The site on this bacterial Rieske domain-containing protein poses a mixed chemical problem. Its loops place positively charged side chains among histidines, methionines and exposed backbone, next to a tryptophan on a strand, so a binder must accommodate charge, polar groups and nonpolar surface in one patch.

Target sequence: MSQRIKMCQVNELPAGRVVEKRIMARRVAVFNDRGTFYAIESDCKHMKASLAAGEVAEGVVTCRWHQWKYDLRTGECLGRPGMRLRTYPVEIVDDTIILVV

Starting nanobody (VHH) sequence: QVQLVESGGGLVRTGGSLRLSCAASGSISSIAFTKWYRQAPGLQREWIATIYYDGEVDYASSVEGRFTGSRENEETVYLYLNNLEPEDTAVYYCEVEDMDSEKSYWGQGTQVTVSS

Predicted complex (target, then binder):
């Protein structure tokens, strides 16, 4: 049984803004990259720094601690095969951003 | 100097199981990651699992549900191969990436052969 979790309204998440919530045992962040919303777990695989504080550019989020980079679409760590973050489907219903968990 | 040795490969029938091990000789930090790869003849090396230092494991979709990784200690991890199919025939390699030293180490590989 999947859960749907309301994260925020679309107008609360313009480009450059990130919402982060703890969902069960994981922190999950929603990023807005050029009008597309992506949800990924936000603990960097290196040292668990929050990717919500990271820089987003052209579909990539960069961790501010040690500059590990992740593809927002796939969760893959660039240059590090086999290291990835969980991704979550995002739905928009009545201007509400909803994660499917 | 760290050396990695994979072991536990062998010949097994379809549906069988094997336990592979990756053992390090030498000092490995507590923040090292262990990755498993395999390479069948004529194919590119394929990532199949990552065992993180916190005990979490990620799997490639090709093996998820059939293979299970676990960490015994800082020097040794296991990969349990269940429900083996002929397509799983390959040389299996481990790589350890030590985040403290920023060095990567590779084993020599262990052969897994699955017969019908």
């Amino acid at each position: 049984m999947s859960q749907r979790i309301k994260m925020c309204q679309v107008n609360e998440l313009p480009a450059g803004r990130v919402v982060e919530k703890r969902i069960m045992a994981r922190r999950v962040a929603v990023f807005n990259d050029r009008g597309t919303f992506y949800a990924i777990e936000s603990d960097c695989k290196h040292m668990k720094a929050s990717l919500a504080a990271g820089e987003v550019a052209e579909g990539v989020v960069t961790c501010r601690w040690h500059q590990w980079k992740y593809d927002l679409r796939t969760g893959e760590c660039l240059g590090r095969p086999g290291m990835r973050l969980r991704t979550y489907p995002v739905e928009i219903v009545d201007d509400t951003i909803i994660l499917v968990v | 100097q760290v050396q990695l040795v994979e072991s536990g490969g062998g010949l097994v029938r379809t549906g069988g199981s094997l336990r592979l091990s990756c053992a390090a000789s030498g000092s490995i930090s507590s923040i090292a990651f262990t990755k498993w790869y395999r390479q069948a003849p004529g194919l590119q090396r394929e990532w199949i699992a990552t065992i993180y230092y916190d005990g979490e494991v990620d799997y490639a979709s090709s093996v998820e549900g059939r293979f299970t990784g676990s960490r015994e200690n800082e020097e040794t991890v296991y990969l349990y191969l269940n429900n083996l199919e002929p397509e799983d025939t390959a040389v299996y390699y481990c790589e350890v990436e030590d985040m403290d030293s920023e060095k990567s180490y590779w084993g020599q590989g262990t052969q897994v052969t699955v017969s019908s």

Numbering is sequential along each chain and follows no antibody scheme. All structures are computed, and each change in binding is a prediction, not a measurement.

In the starting design, F33 of CDR1 rests on target W68 and M83, and M99 of CDR3 on target H46 and W68. In CDR2, Y52 lies against target K45 and M83, while D54 and E56 pair with basic target residues. Substitutions are always in the binder, and each mutant is compared with the incumbent, the best design so far.

F33L/Y52F/M99F is predicted to impair binding severely. It alters three residues that touch the target's nonpolar surface, removing a ring at 33, dropping a hydroxyl at 52 and adding a ring at 99. No reliable pose emerges, and their effects cannot be separated.

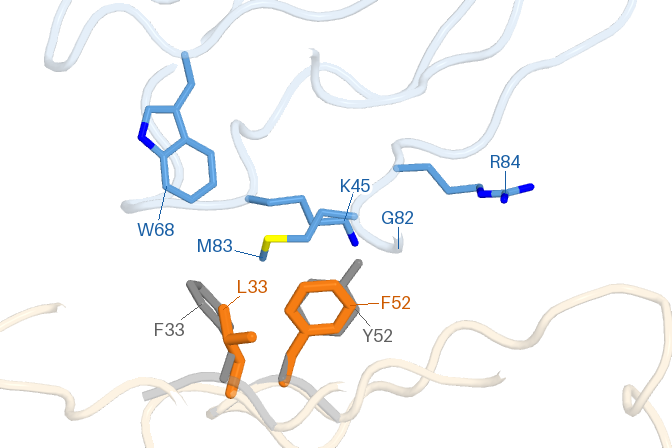
Y52F and F33L, laid onto the earlier pose near target K45, W68 and M83, with old side chains gray, new ones orange and target residues blue. Here and below, any dashes link polar atoms that lie close in one sampled model; a bond that most other predictions lack is treated as absent in the text.

F33L/Y52M/M99F also gives a large predicted loss. A flexible methionine in place of the ring facing target K45 and M83 still yields no dependable pose. The two substitutions shared with the previous mutant may be responsible, but neither is tested alone.

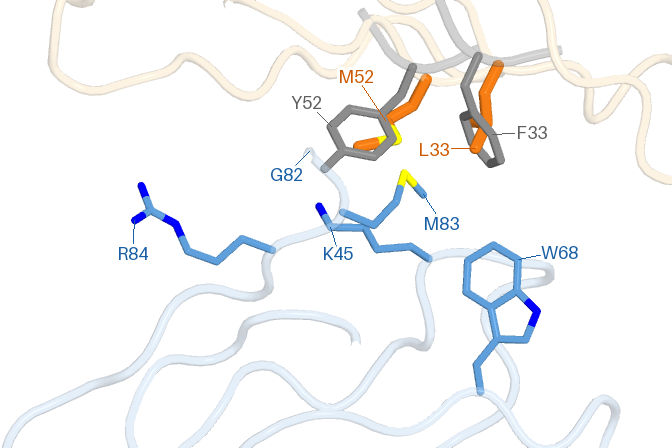
Y52M and F33L near target K45, W68 and M83.

T50Y leaves predicted binding essentially unchanged. This CDR2 threonine hydrogen-bonds to the backbone of target G82, whereas tyrosine bonds to that of P81 and covers M83. The pose shifts: binder K35 loses its own contacts with those two residues, and salt bridges rearrange. Gains and losses appear to cancel, and the starting design stays.

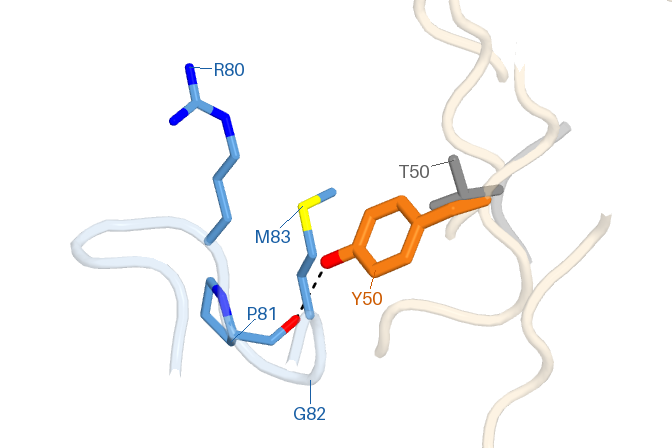
T50Y near target R80, P81, G82 and M83, with the old binder laid onto the new pose.

D54Y is a much better predicted binder and becomes the incumbent. The aspartate's salt bridge to target K48 gives way to a tyrosine that lies against target K45 and K48 and hydrogen-bonds to the K45 backbone. Binder E56 leaves target R26 and K45 to pair with K48, escaping the like charge of target E41, and binder D58 takes up K45. The ring probably suits the lysines' hydrocarbon stems while the neighboring acids satisfy their charges.

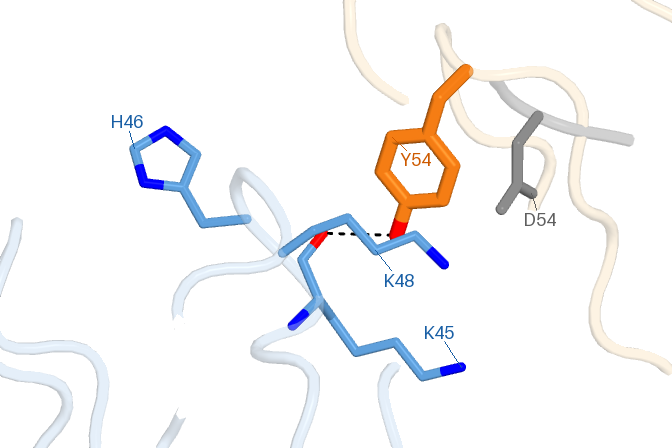
D54Y beside target K45, H46 and K48.

A32L/Y52F/Y54D/S101T brings a large predicted loss, with no credible pose. Positions 32 and 101 had no steady target contact, and Y52F again removes a hydroxyl. Undoing the favorable tyrosine at 54 is a likely contributor, though it is not isolated here.

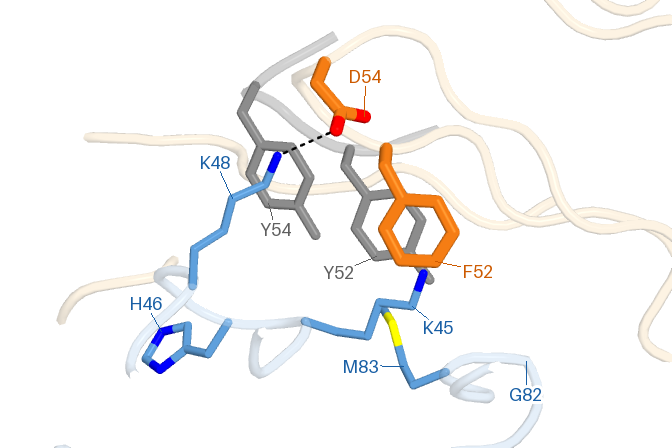
Y52F and Y54D near target K45, H46, K48 and M83.

F33N is predicted to impair binding greatly. The incumbent's phenylalanine contacts target H46, W68 and M83, and with asparagine the complex cannot be placed reliably. A small polar amide is presumably a poor cover for this largely nonpolar patch.

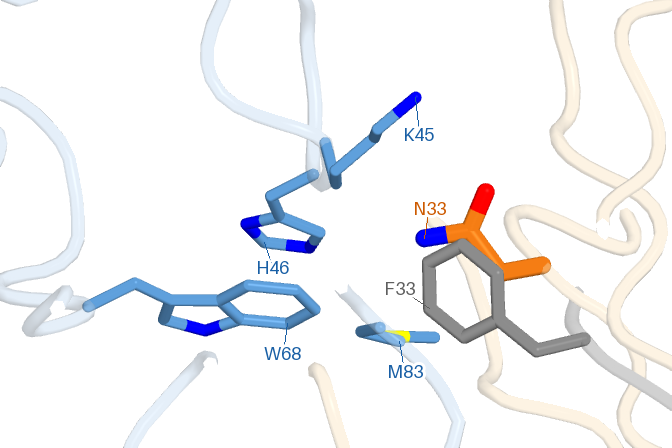
F33N near target H46, W68 and M83.

T50Y/S101T/E102F is predicted to improve binding, and all three substitutions are carried forward. In a shifted pose, Y50 spans target R80, P81 and M83 and hydrogen-bonds to the P81 backbone, where binder K35 again loses contact. In CDR3, E102 only grazed target H46, but F102 nestles against H46, M47 and H66, while T101 makes no lasting contact. Binder Y53 also reaches target M47, and binder E97 hydrogen-bonds to target H46. The two new rings plausibly supply the gain, in unknown shares.

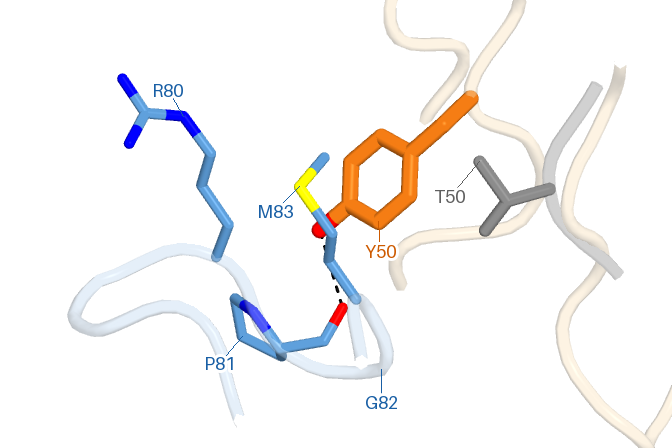
T50Y against target R80, P81, G82 and M83.

Y54F/D58H/F102G is a far poorer predicted binder, with no trustworthy pose. It removes the hydroxyl at 54, the acid paired with target K45 and the ring against target H46, M47 and H66. Any of these losses could matter.

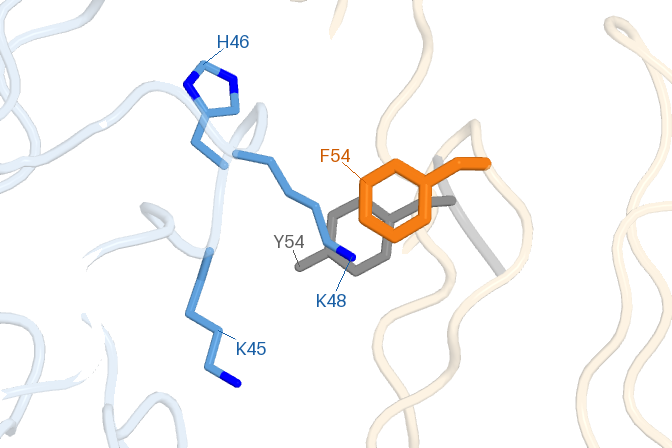
Y54F near target K45, H46 and K48.

F33I/Y50F/Y53V produces a large predicted loss. I33 keeps target W68 but trades M83 for H46, and V53 still touches target M47. F50, lacking a hydroxyl, loses the bond to target P81 and sits on G82 and M83. Binder K35 also comes close to the like charge of target R80. The missing bond and this repulsion may both contribute.

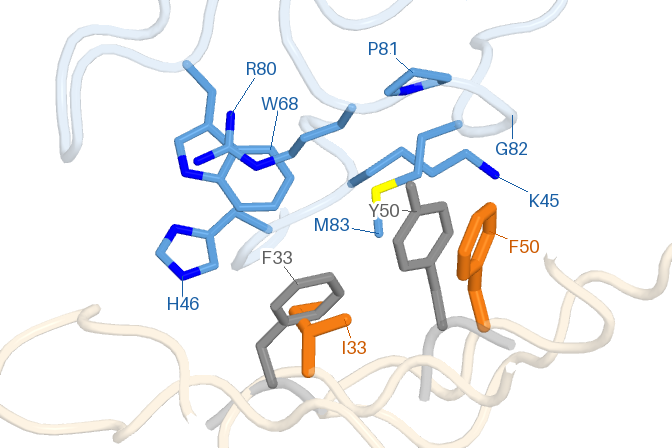
Y50F and F33I near target H46, W68, R80, P81 and M83.

S104T makes no appreciable difference to predicted binding, and the incumbent stays. Neither serine nor threonine at this CDR3 position has a steady target contact, so the added methyl has little to act on.

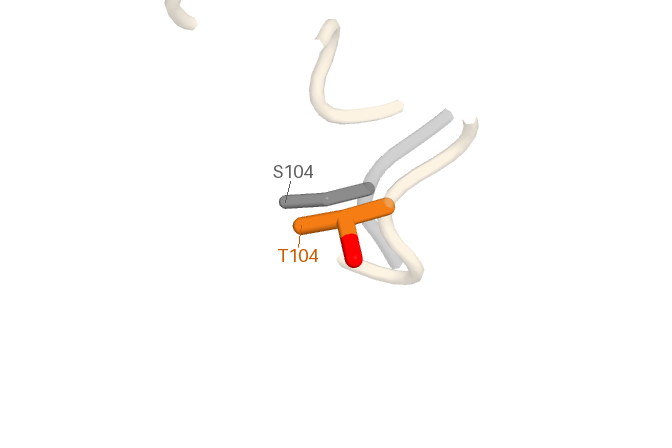
S104T, with no target residue close enough to be drawn.

Y50V/Y53F/D58L is predicted to weaken binding sharply and yields no reliable pose. Valine lacks the tyrosine's reach and its hydrogen bond to target P81, F53 drops a hydroxyl near target M47, and leucine cannot form a salt bridge with target K45. The combination hides which change matters most.

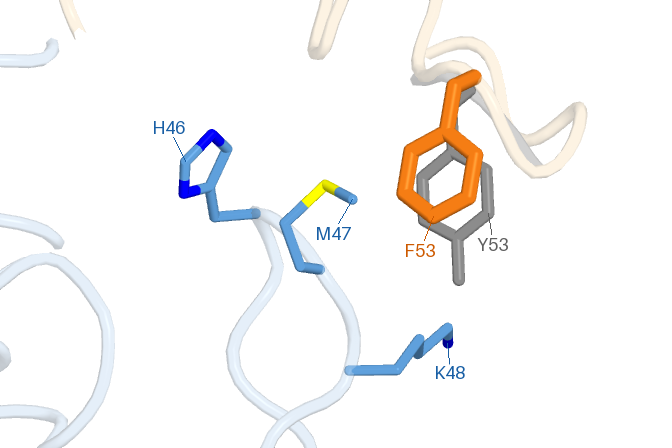
Y53F, laid onto the earlier pose near target H46, M47 and K48.

The reversion Y50T causes a large predicted loss. Threonine recovers its bond to the target G82 backbone, and binder K35 returns to target P81 and M83. However, the tyrosine's broad contact is gone, binder F102 loses target M47, and binder E97 no longer rests against target H46. Tyrosine was neutral in the starting design but matters here, perhaps because it holds a pose that suits the altered CDR3.

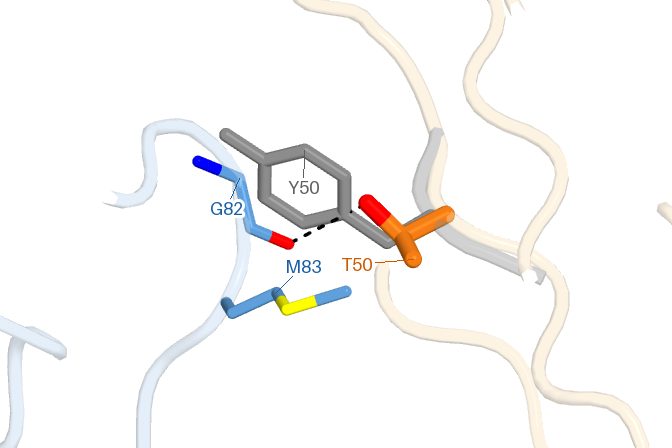
Y50T near target G82 and M83, with the old binder laid onto the new pose.

With Y50R, predicted binding falls steeply and no dependable pose is found. Arginine is long and can donate hydrogen bonds, but it replaces a ring lying on target R80, P81 and M83 with a positive charge that R80 would probably repel.

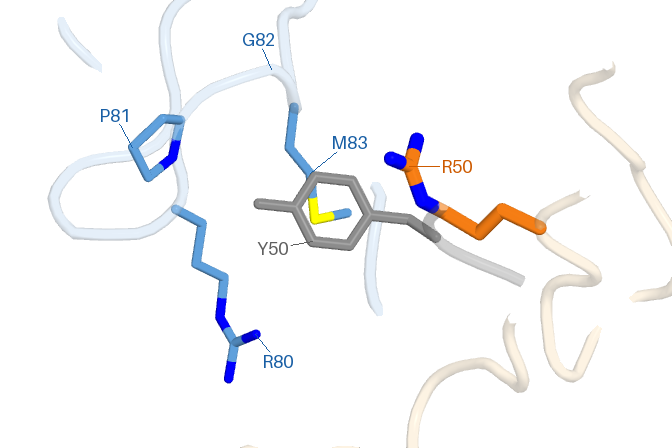
Y50R near target R80, P81, G82 and M83.

S30K/A32V/F33L/K35T gives a predicted gain, and this CDR1 mutant becomes the incumbent. V32 reaches target M47, where alanine had no steady contact, and L33 keeps target W68 while giving up M83. Positions 30 and 35 have no stable contact before or after, and binder E56 regains its salt bridge to target K48. The added nonpolar contact may help, as may removing the charge at 35, but no substitution is isolated. Leucine at 33, present in two earlier losses, is tolerated in this setting.

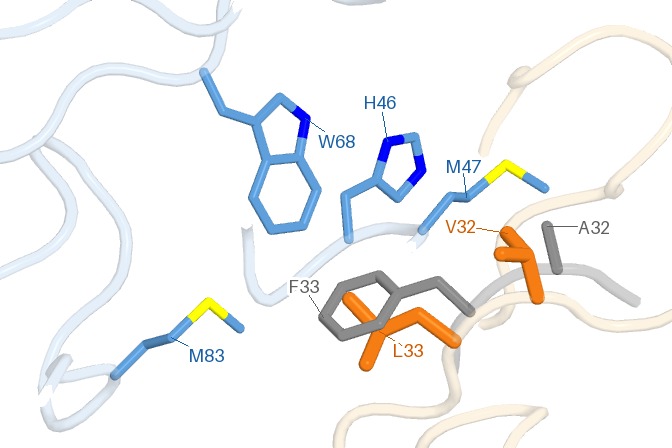
F33L and A32V near target H46, M47, W68 and M83.

V32L/L33Y/Y50P/E97Y is a much poorer predicted binder, without a credible pose. It enlarges the side chains facing target M47 and W68 and replaces the acid bonded to target H46. Proline also removes the ring and hydroxyl at 50 and may distort the backbone. The cause cannot be narrowed further.

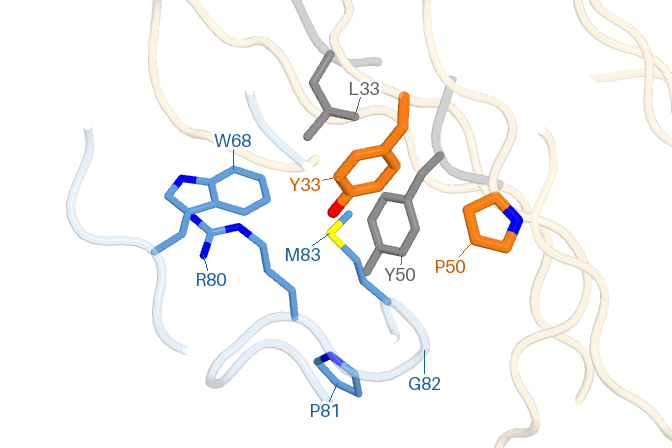
Y50P and L33Y near target W68, R80, P81 and M83.

V32T/Y52M/F102G is predicted to impair binding markedly. M52 retains the tyrosine's contacts with target K45 and M83, but the more polar T32 only brushes target H46 and M47. G102 loses all steady contact, and binder E97 no longer lies against target H46. Reduced coverage of target H46, M47 and H66 is the likeliest explanation.

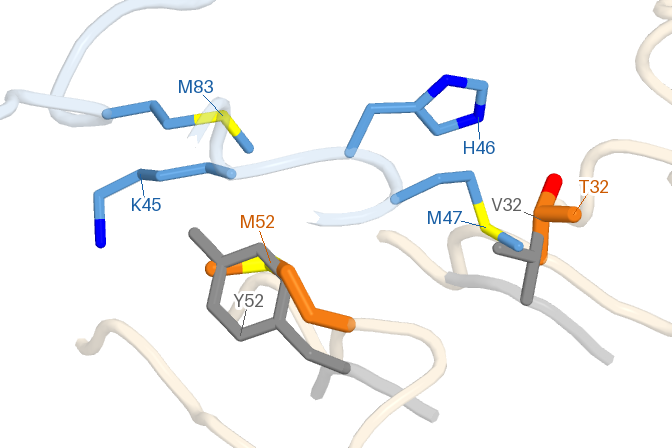
Y52M and V32T near target K45, H46, M47 and M83.

The best design overall is S30K/A32V/F33L/K35T/T50Y/D54Y/S101T/E102F. It is a far better predicted binder than the starting design, and its interface is modelled with confidence.

Final sequence: QVQLVESGGGLVRTGGSLRLSCAASGSISKIVLTTWYRQAPGLQREWIAYIYYYGEVDYASSVEGRFTGSRENEETVYLYLNNLEPEDTAVYYCEVEDMDTFKSYWGQGTQVTVSS

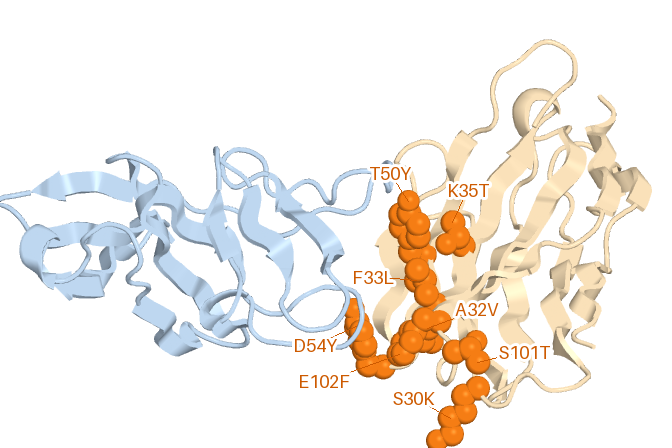
The final complex, with the target pale blue, the binder pale orange and side chains that differ from the start as orange spheres.

For this target, the predictions favor aromatic side chains that cover the loops and hydrogen-bond to their backbone. The firmest evidence is for binder Y54 against target K45 and K48 and, once the other substitutions are present, binder Y50 across target R80, P81 and M83. Binder E56 and D58 supply acids for the two lysines, and E97 a polar partner for target H46. Nonpolar contact completes the modelled interface, with support mainly from combined substitutions or the pose itself: binder V32, Y53, M99 and F102 surround target M47, F102 also covers target H46 and H66, and L33 meets target W68. Binder Y52 rests on target K45 and M83, and framework W47 on target P81 and G82.

The predictions disfavor a small polar residue at 33, a short or positively charged one at 50 in the improved design, and combinations that strip the ring from 102 or the acid from 58. At 54, they prefer a tyrosine flanked by acids to a direct salt bridge.